Student: The bacterial ribosomal silencing factor RsfS presents a surface where oily and aromatic side chains sit among charged ones. How does a binder cover the greasy parts without stranding charges away from water?

The target sequence: MLRDLSIAALDEHKAIDIQSIDVRQQTDITDYLIIASGNSDRQLRALADAVIDKVRGEGVRPLGKEGASGSDWMLVDLGDVVVHLMRPETRDFYQIERLWGELPKVRSQGNEG

The starting minibinder: MSEAFRKIAEKIRSLPPRERLVYLSIYLSMRRAGRSLEEVLEAFESMSYEEILEILKERAREIIEEGAEDAPPEERYLVRKLAKIILR

Folding the sequences together gives this model.
């Protein structure tokens, strides 16, 4: 629910390259990371506010927002979802989504034919 | 993707969840400070977990107690989540 709401808000506000990573097998500090880009610091702020407004409209209170005005990186902490909003060059520089990687694909261990 | 980054990512992904978050925090701190991927990899290969944890404890003190506004947003987030491990 939080993940889908966040993605919807980002998509509605023209975020670029929205990626979602399930990190439940890698950490216990959150369930999903969402990474998206914006082309200006103003857009990053607008995207962060859009996510916050969207989840508040469904009765969820964000735990926090990090990143100063004019920042090339904003973070919205929703608890079970953390949203990273970065300028494209900042995203390429840190490559944080690659540090989590994909978990090995879940495969049926023979309980499915 | 560079060879150094690939090795850094493999290192981080191979660790237990708590150690993974500690190494992630140091990666972010070093990169923000202008260190190359090769410098980060050298640190990861030459330093023990205890040495890296001690660096993170000092960094966390700066972030939590002094409000280090120059820290990357994810580093600030991670330090808050790891505080009971870092500051015991």
């Amino acid at each position: 629910m939080l993940r889908d709401l966040s993605i919807a808000a980002l998509d509605e506000h023209k975020a670029i390259d929205i990626q979602s990573i399930d990190v439940r097998q890698q950490t216990d500090i959150t369930d999903y990371l969402i990474i998206a880009s914006g082309n200006s610091d103003r857009q990053l702020r607008a995207l962060a506010d859009a996510v916050i407004d969207k989840v508040r409209g469904e009765g969820v209170r964000p735990l926090g927002k990090e990143g100063a005005s004019g920042s090339d990186w904003m973070l919205v902490d929703l608890g079970d979802v953390v949203v990273h909003l970065m300028r494209p060059e900042t995203r390429d520089f840190y490559q944080i989504e690659r540090l989590w990687g994909e978990l090995p694909k879940v495969r049926s261990q023979g309980n499915e034919g | 993707m560079s060879e150094a980054f690939r090795k850094i990512a493999e290192k981080i992904r191979s660790l237990p969840p708590r150690e993974r978050l500690v190494y992630l925090s140091i990666y972010l701190s070093m990169r923000r400070a202008g260190r190359s991927l090769e410098e980060v990899l050298e640190a990861f290969e030459s330093m023990s977990y205890e040495e890296i944890l001690e660096i993170l404890k000092e960094r966390a003190r700066e972030i939590i107690e002094e409000g280090a506004e120059d820290a990357p947003p994810e580093e600030r987030y991670l330090v808050r989540k790891l505080a009971k491990i870092i500051l015991r």

Tutor: We can follow rounds of swaps, each made on the working design, the best so far. Every structure and binding effect here is computed, not measured. Swapped residues belong to the binder, and the partners they touch belong to the target.

Student: Pro17 and Arg31, in helix 2, rest against Gln26 and the Phe93/Tyr94 pair, respectively. True or false: Pro17→Ser with Arg31→Tyr favors binding.

Tutor: False; predicted binding is far worse, and no reliable pose emerges. Arginine's flexible stem may suit those rings, but either swap could be responsible.

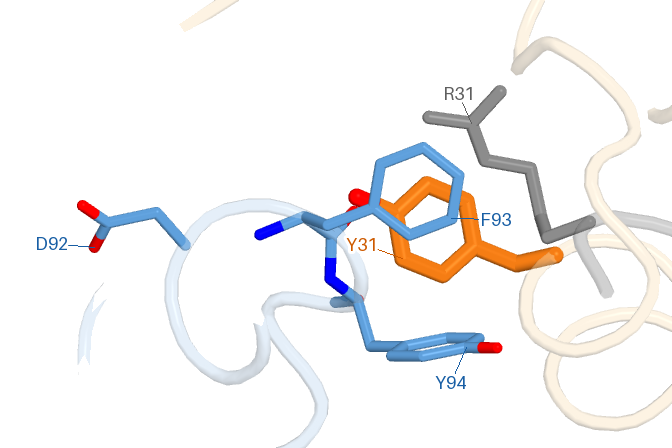
Arg31→Tyr laid onto the earlier pose near Phe93 and Tyr94, with the old side chain gray, the new orange and target residues blue. In every panel, a dashed line is a polar contact in that particular model; the text counts only contacts that most of the models share.

Student: Arg13 in helix 1 touches Leu99 and hydrogen-bonds to Arg98's backbone; Pro73 in helix 5 meets Glu66 and Trp73. How would you characterise Arg13→Asp with Pro73→Phe?

Tutor: Strongly unfavorable, as modelled, with no dependable placement. Aspartate cannot donate that hydrogen bond, and phenylalanine may crowd proline's spot.

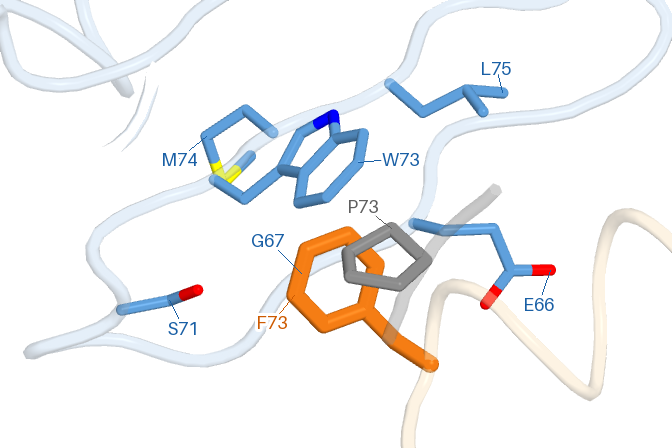
Pro73→Phe beside target Glu66 and Trp73.

Student: Are Phe5→Gln, Arg31→Leu, Pro72→Asn and Lys81→Phe an upgrade? Phe5 in helix 1 covers Gln95, Arg98 and Leu99, and Arg31 meets the aromatic pair. Loop residue Pro72 grazes Trp73 and Tyr94, while Lys81 in helix 5 touches Ile29 and pairs with Asp77.

Tutor: No, a large predicted downgrade, with the pose uncertain. Giving up both an aromatic cover and a salt bridge is a plausible cause.

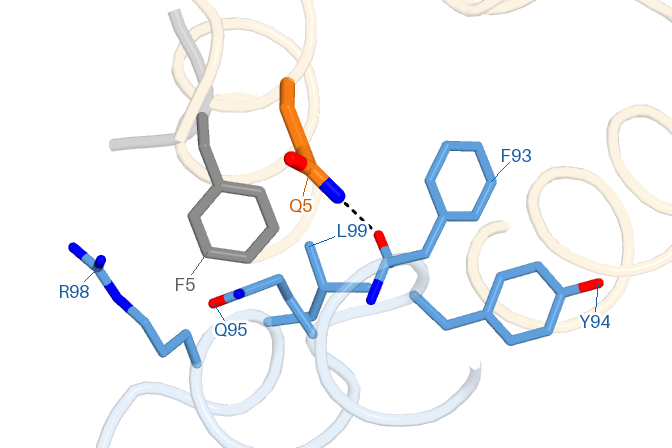
Phe5→Gln beside target Gln95, Arg98 and Leu99.

Student: Does Pro17→Leu with Glu74→Ser push affinity up or down? Pro17 touches Gln26; Glu74 in helix 5 lies against Trp73 and His84, hydrogen-bonding to the latter.

Tutor: Neither, the prediction suggests. Leu17 reaches Gln26 and Thr27, Ser74 keeps only Trp73, and binder Pro72 settles against that ring. The His84 bond seems dispensable.

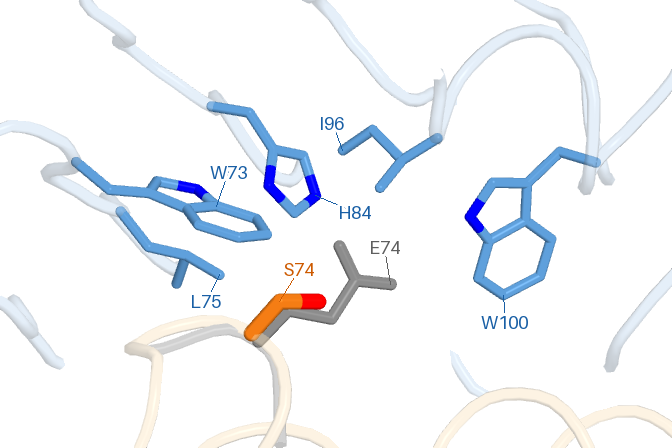
Glu74→Ser beside target Trp73 and His84.

Student: Still on the starting design, would I regret ordering Phe5→Glu with Tyr77→Arg? Phe5 covers the Leu99 patch; Tyr77 in helix 5 lies across Ile29, Leu75, Asp77 and Val82.

Tutor: Probably; expected binding falls sharply, without a trustworthy pose. Both swaps bring charge to largely oily surfaces, which is likely costly.

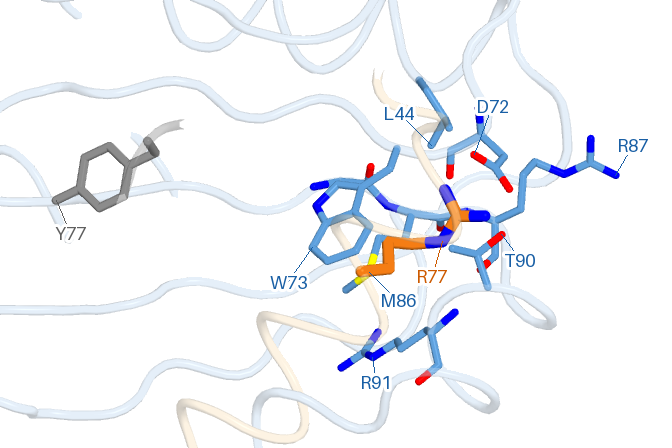
Tyr77→Arg laid onto the earlier pose, with target Asp72, Trp73 and Arg87.

Student: Ser25 in helix 2 and Leu87 in helix 5 make no lasting target contact. True or false: Ser25→Thr with Leu87→Phe favors binding.

Tutor: True, as predicted, and this becomes the working design. Neither new residue engages the target, but binder Met1 now meets Arg98, binder Arg32 pairs with Asp72, and binder Arg76 leans on Glu66. The effect may be indirect, through the binder's own packing.

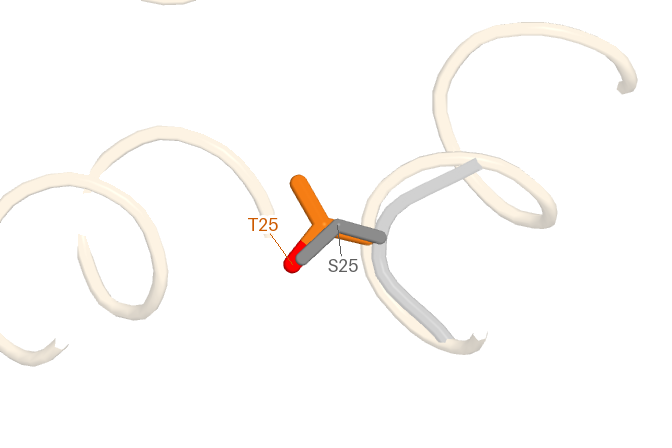
Ser25→Thr, with no target residue close enough to draw.

Student: Phe5 and Tyr77 still occupy their Leu99 and Leu75 patches. Characterise Phe5→Glu with Tyr77→Phe.

Tutor: Very unfavorable for computed binding. Phe77 keeps tyrosine's partners, whereas Glu5 retains only Gln95. That points toward position 5, without clearing the lost hydroxyl.

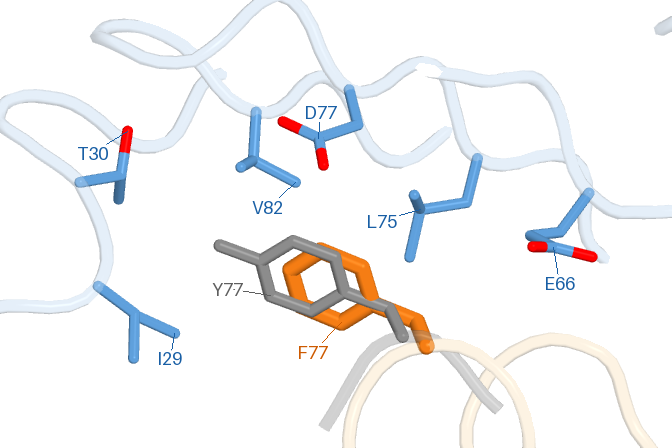
Tyr77→Phe among target Ile29, Leu75, Asp77 and Val82.

Student: Is Phe5→Arg with Arg32→Met an upgrade? Phe5 covers Leu99, and Arg32 in helix 2 pairs with Asp72 and hydrogen-bonds to Tyr94.

Tutor: No, a steep modelled downgrade. Arg5 hydrogen-bonds to Gln95 but leaves Leu99 and sits near target Arg98, where like charges probably repel. Met32 only brushes Tyr94.

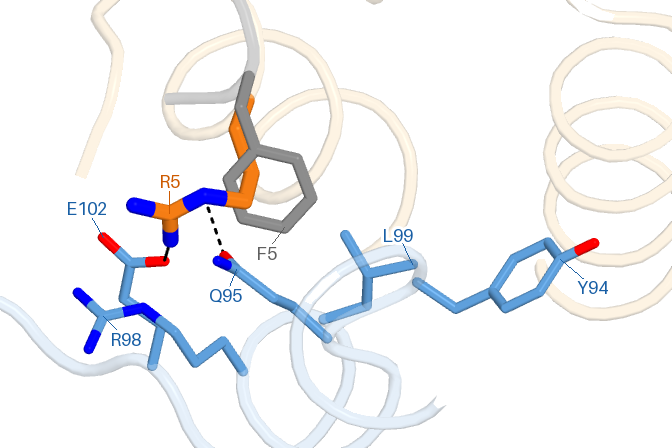
Phe5→Arg beside target Gln95, Arg98 and Leu99.

Student: In helix 5, Arg80 forms salt bridges with Glu66 and Asp77, while Lys81 pairs with Asp77 and touches Ile29. Your opinion on Arg80→Tyr with Lys81→Leu: affinity up or down?

Tutor: Far down, by prediction. Leu81 keeps Ile29, but Tyr80 finds no stable partner. These target acids appear to want positive neighbors.

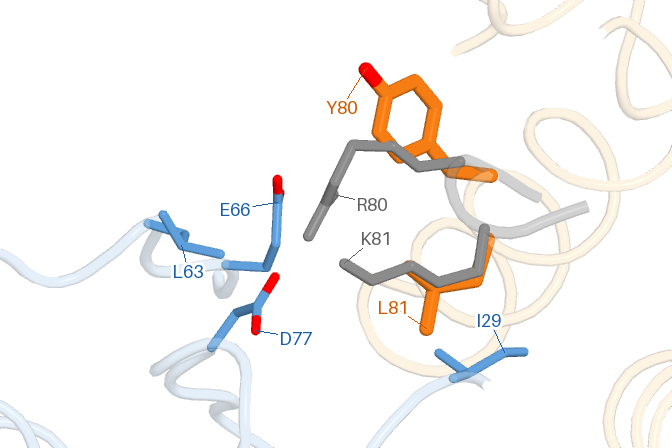
Arg80→Tyr and Lys81→Leu near target Ile29, Glu66 and Asp77.

Student: Would I regret Phe5→Thr, Arg13→Tyr, Pro17→Ser and Leu24→Tyr? Phe5 and Arg13 meet Arg98 and Leu99, Pro17 meets Gln26, and Leu24 in helix 2 touches Leu99 and Trp100.

Tutor: Probably; predicted binding is much weaker. Tyr13 hydrogen-bonds to Leu99's backbone and Tyr24 to Trp100, yet Thr5 and binder Ile12 lose Leu99, and Ser17 only skims the Gln26 loop. New hydrogen bonds apparently cannot repay the lost packing.

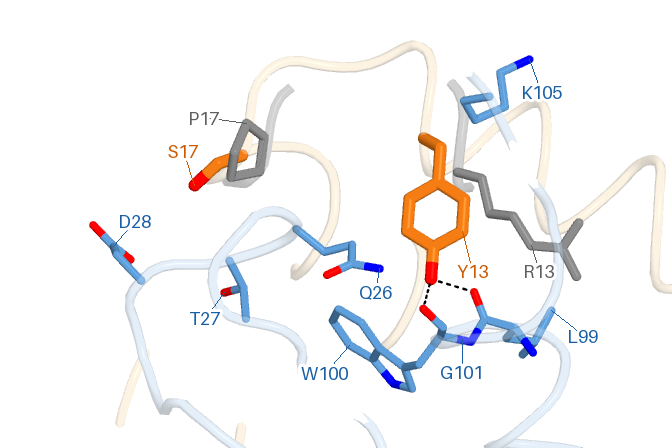
Arg13→Tyr and Pro17→Ser near target Gln26, Leu99 and Trp100.

Student: Ile12 and Arg13 both touch Leu99, and Arg13 bonds to Arg98's backbone. True or false: Ile12→Val with Arg13→Ile favors binding.

Tutor: False; modelled binding suffers greatly. The pose shifts, Val12 loses contact and Ile13 lands on Tyr94. The original pair may help hold helix 1 in place.

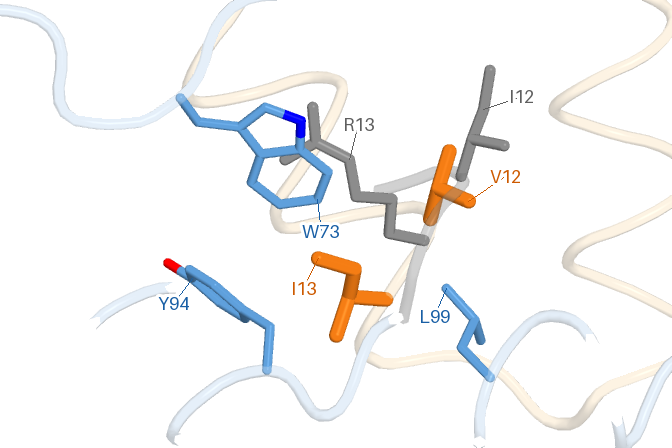
Ile12→Val and Arg13→Ile, with the old binder laid onto the new pose, near target Trp73, Tyr94 and Leu99.

Student: Characterise Phe5→Asp, Tyr27→Phe, Met47→Leu and Tyr77→Leu. Phe5 and Tyr77 hold their usual patches, Tyr27 in helix 2 touches Leu99 and bonds to Tyr94's backbone, and loop residue Met47 has no regular partner.

Tutor: Highly unfavorable in the prediction, which yields no convincing pose. Losing two interface rings and Tyr27's hydroxyl could each contribute.

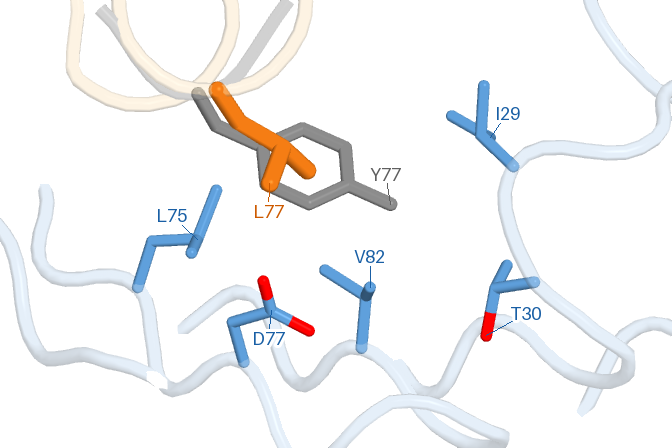
Tyr77→Leu among target Ile29, Leu75, Asp77 and Val82.

Student: Is Ala68→Pro with Glu74→Leu an upgrade? Ala68 sits in a loop without a target partner; Glu74 touches Trp73 and bonds to His84.

Tutor: Yes, a predicted upgrade, and both swaps join the working design. Leu74 nestles among Trp73, Leu75, His84 and Ile96. Binder Tyr77 gains a bond to Ile29's backbone, though binder Arg32 loses its polar links. Leucine likely suits this greasy patch better than a charge, but Pro68, still without contact, might help by stiffening its loop.

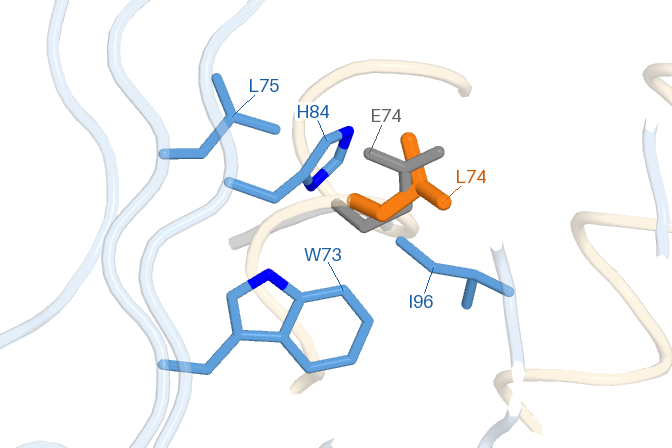
Glu74→Leu among target Trp73, Leu75, His84 and Ile96.

Student: Up or down for Ala9→Ile, Arg20→Leu, Leu28→Met and Arg31→Lys? Ala9 in helix 1 grazes Arg98 and Leu99. In helix 2, Arg20 meets Gln26, Leu28 meets Trp73 and Tyr94, and Arg31 meets Phe93 and Tyr94.

Tutor: Computed affinity goes far down. Ile9 still only grazes, Leu20 switches to Trp100, Met28 adds Ile96, and Lys31 bonds to Phe93's backbone. Binder Arg13 loses Leu99 and Tyr77 its backbone bond, but the contacts don't readily explain so large a fall.

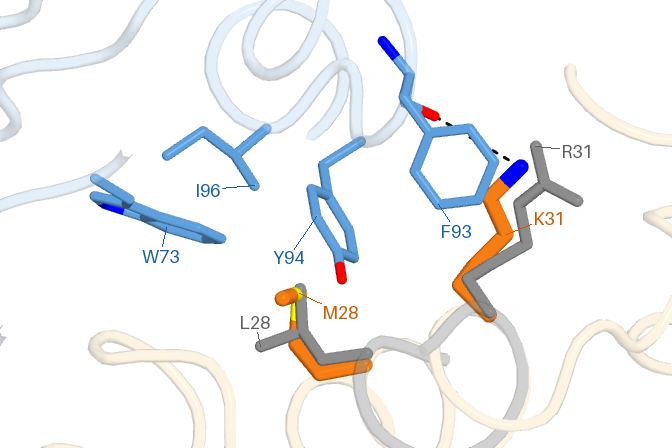
Leu28→Met and Arg31→Lys near target Trp73, Phe93, Tyr94 and Ile96.

Student: Would I regret Lys7→Arg in helix 1, Glu45→Gln in helix 3, Glu69→Pro in a loop and Ile85→Glu in helix 5? None of the originals consistently touches the target.

Tutor: No, expected binding improves, and the working design takes all four. The replacements also lack target partners, while binder Arg13 gains Leu103. Loop stiffening or altered surface charge may help; the contacts leave the cause open.

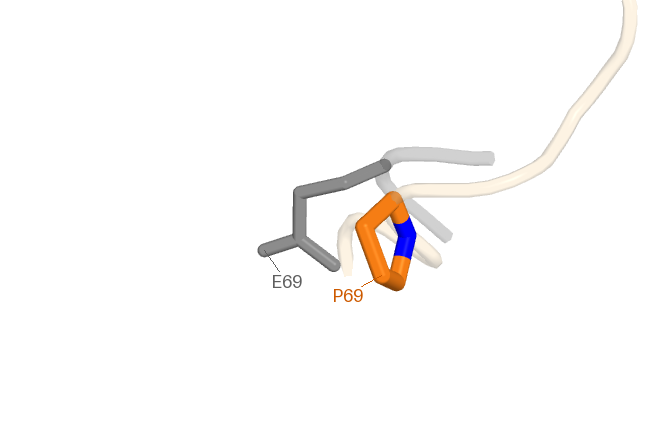
Glu69→Pro, with no target residue close enough to draw.

Student: Phe5 covers the Leu99 patch, Arg13 touches Leu103, and Leu74 and Tyr77 lie around Leu75. True or false: Phe5→Thr, Arg13→Leu, Leu74→Ile and Tyr77→Met favor binding.

Tutor: False; predicted binding drops heavily. Leu13 keeps Leu103, but Thr5 holds only Gln95, Ile74 loses His84 and Ile96, and Met77 loses Ile29. Thinner packing is the likely cause.

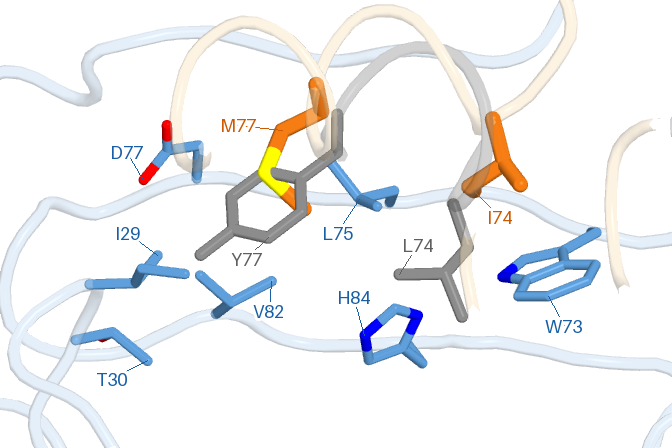
Leu74→Ile and Tyr77→Met near target Ile29, Trp73, Leu75 and His84.

Student: Which design comes out best?

Tutor: The one carrying Lys7→Arg, Ser25→Thr, Glu45→Gln, Ala68→Pro, Glu69→Pro, Glu74→Leu, Ile85→Glu and Leu87→Phe. It is predicted to bind far better than the start, with a confidently modelled interface.

Its sequence: MSEAFRRIAEKIRSLPPRERLVYLTIYLSMRRAGRSLEEVLEAFQSMSYEEILEILKERAREIIEEGPPDAPPLERYLVRKLAKEIFR

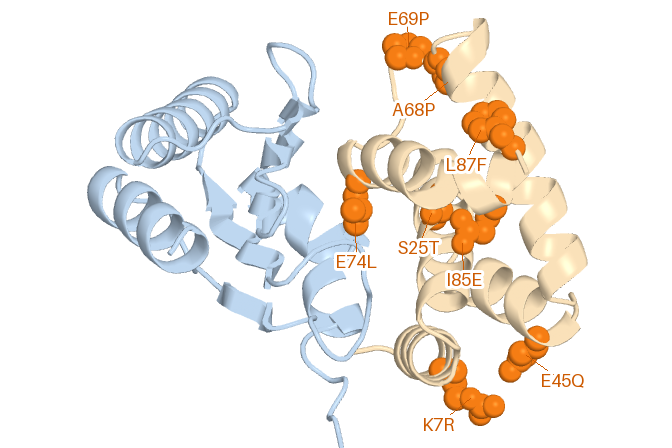
The final complex, with the target pale blue, the binder pale orange and side chains that differ from the start as orange spheres.

Student: So what does this target want?

Tutor: The predictions favor broad hydrophobic coverage edged with matching charges. On the binder, that means Phe5 and Ile12 over Leu99, Leu21 and Leu24 against Trp100, and Tyr27, Leu28 and Arg31 around Tyr94. Helix 5 does best with leucine at 74 reaching His84 and Ile96, tyrosine at 77 spanning Ile29 and Val82, and positive residues at 80 and 81 facing Glu66 and Asp77. Swaps away from the interface, including loop prolines, feature in every improvement.

They disfavor polar or charged residues at binder position 5, replacing Arg13, and trading helix 5's salt bridges for uncharged bulk. Since every round combines swaps, each single-position preference remains an inference.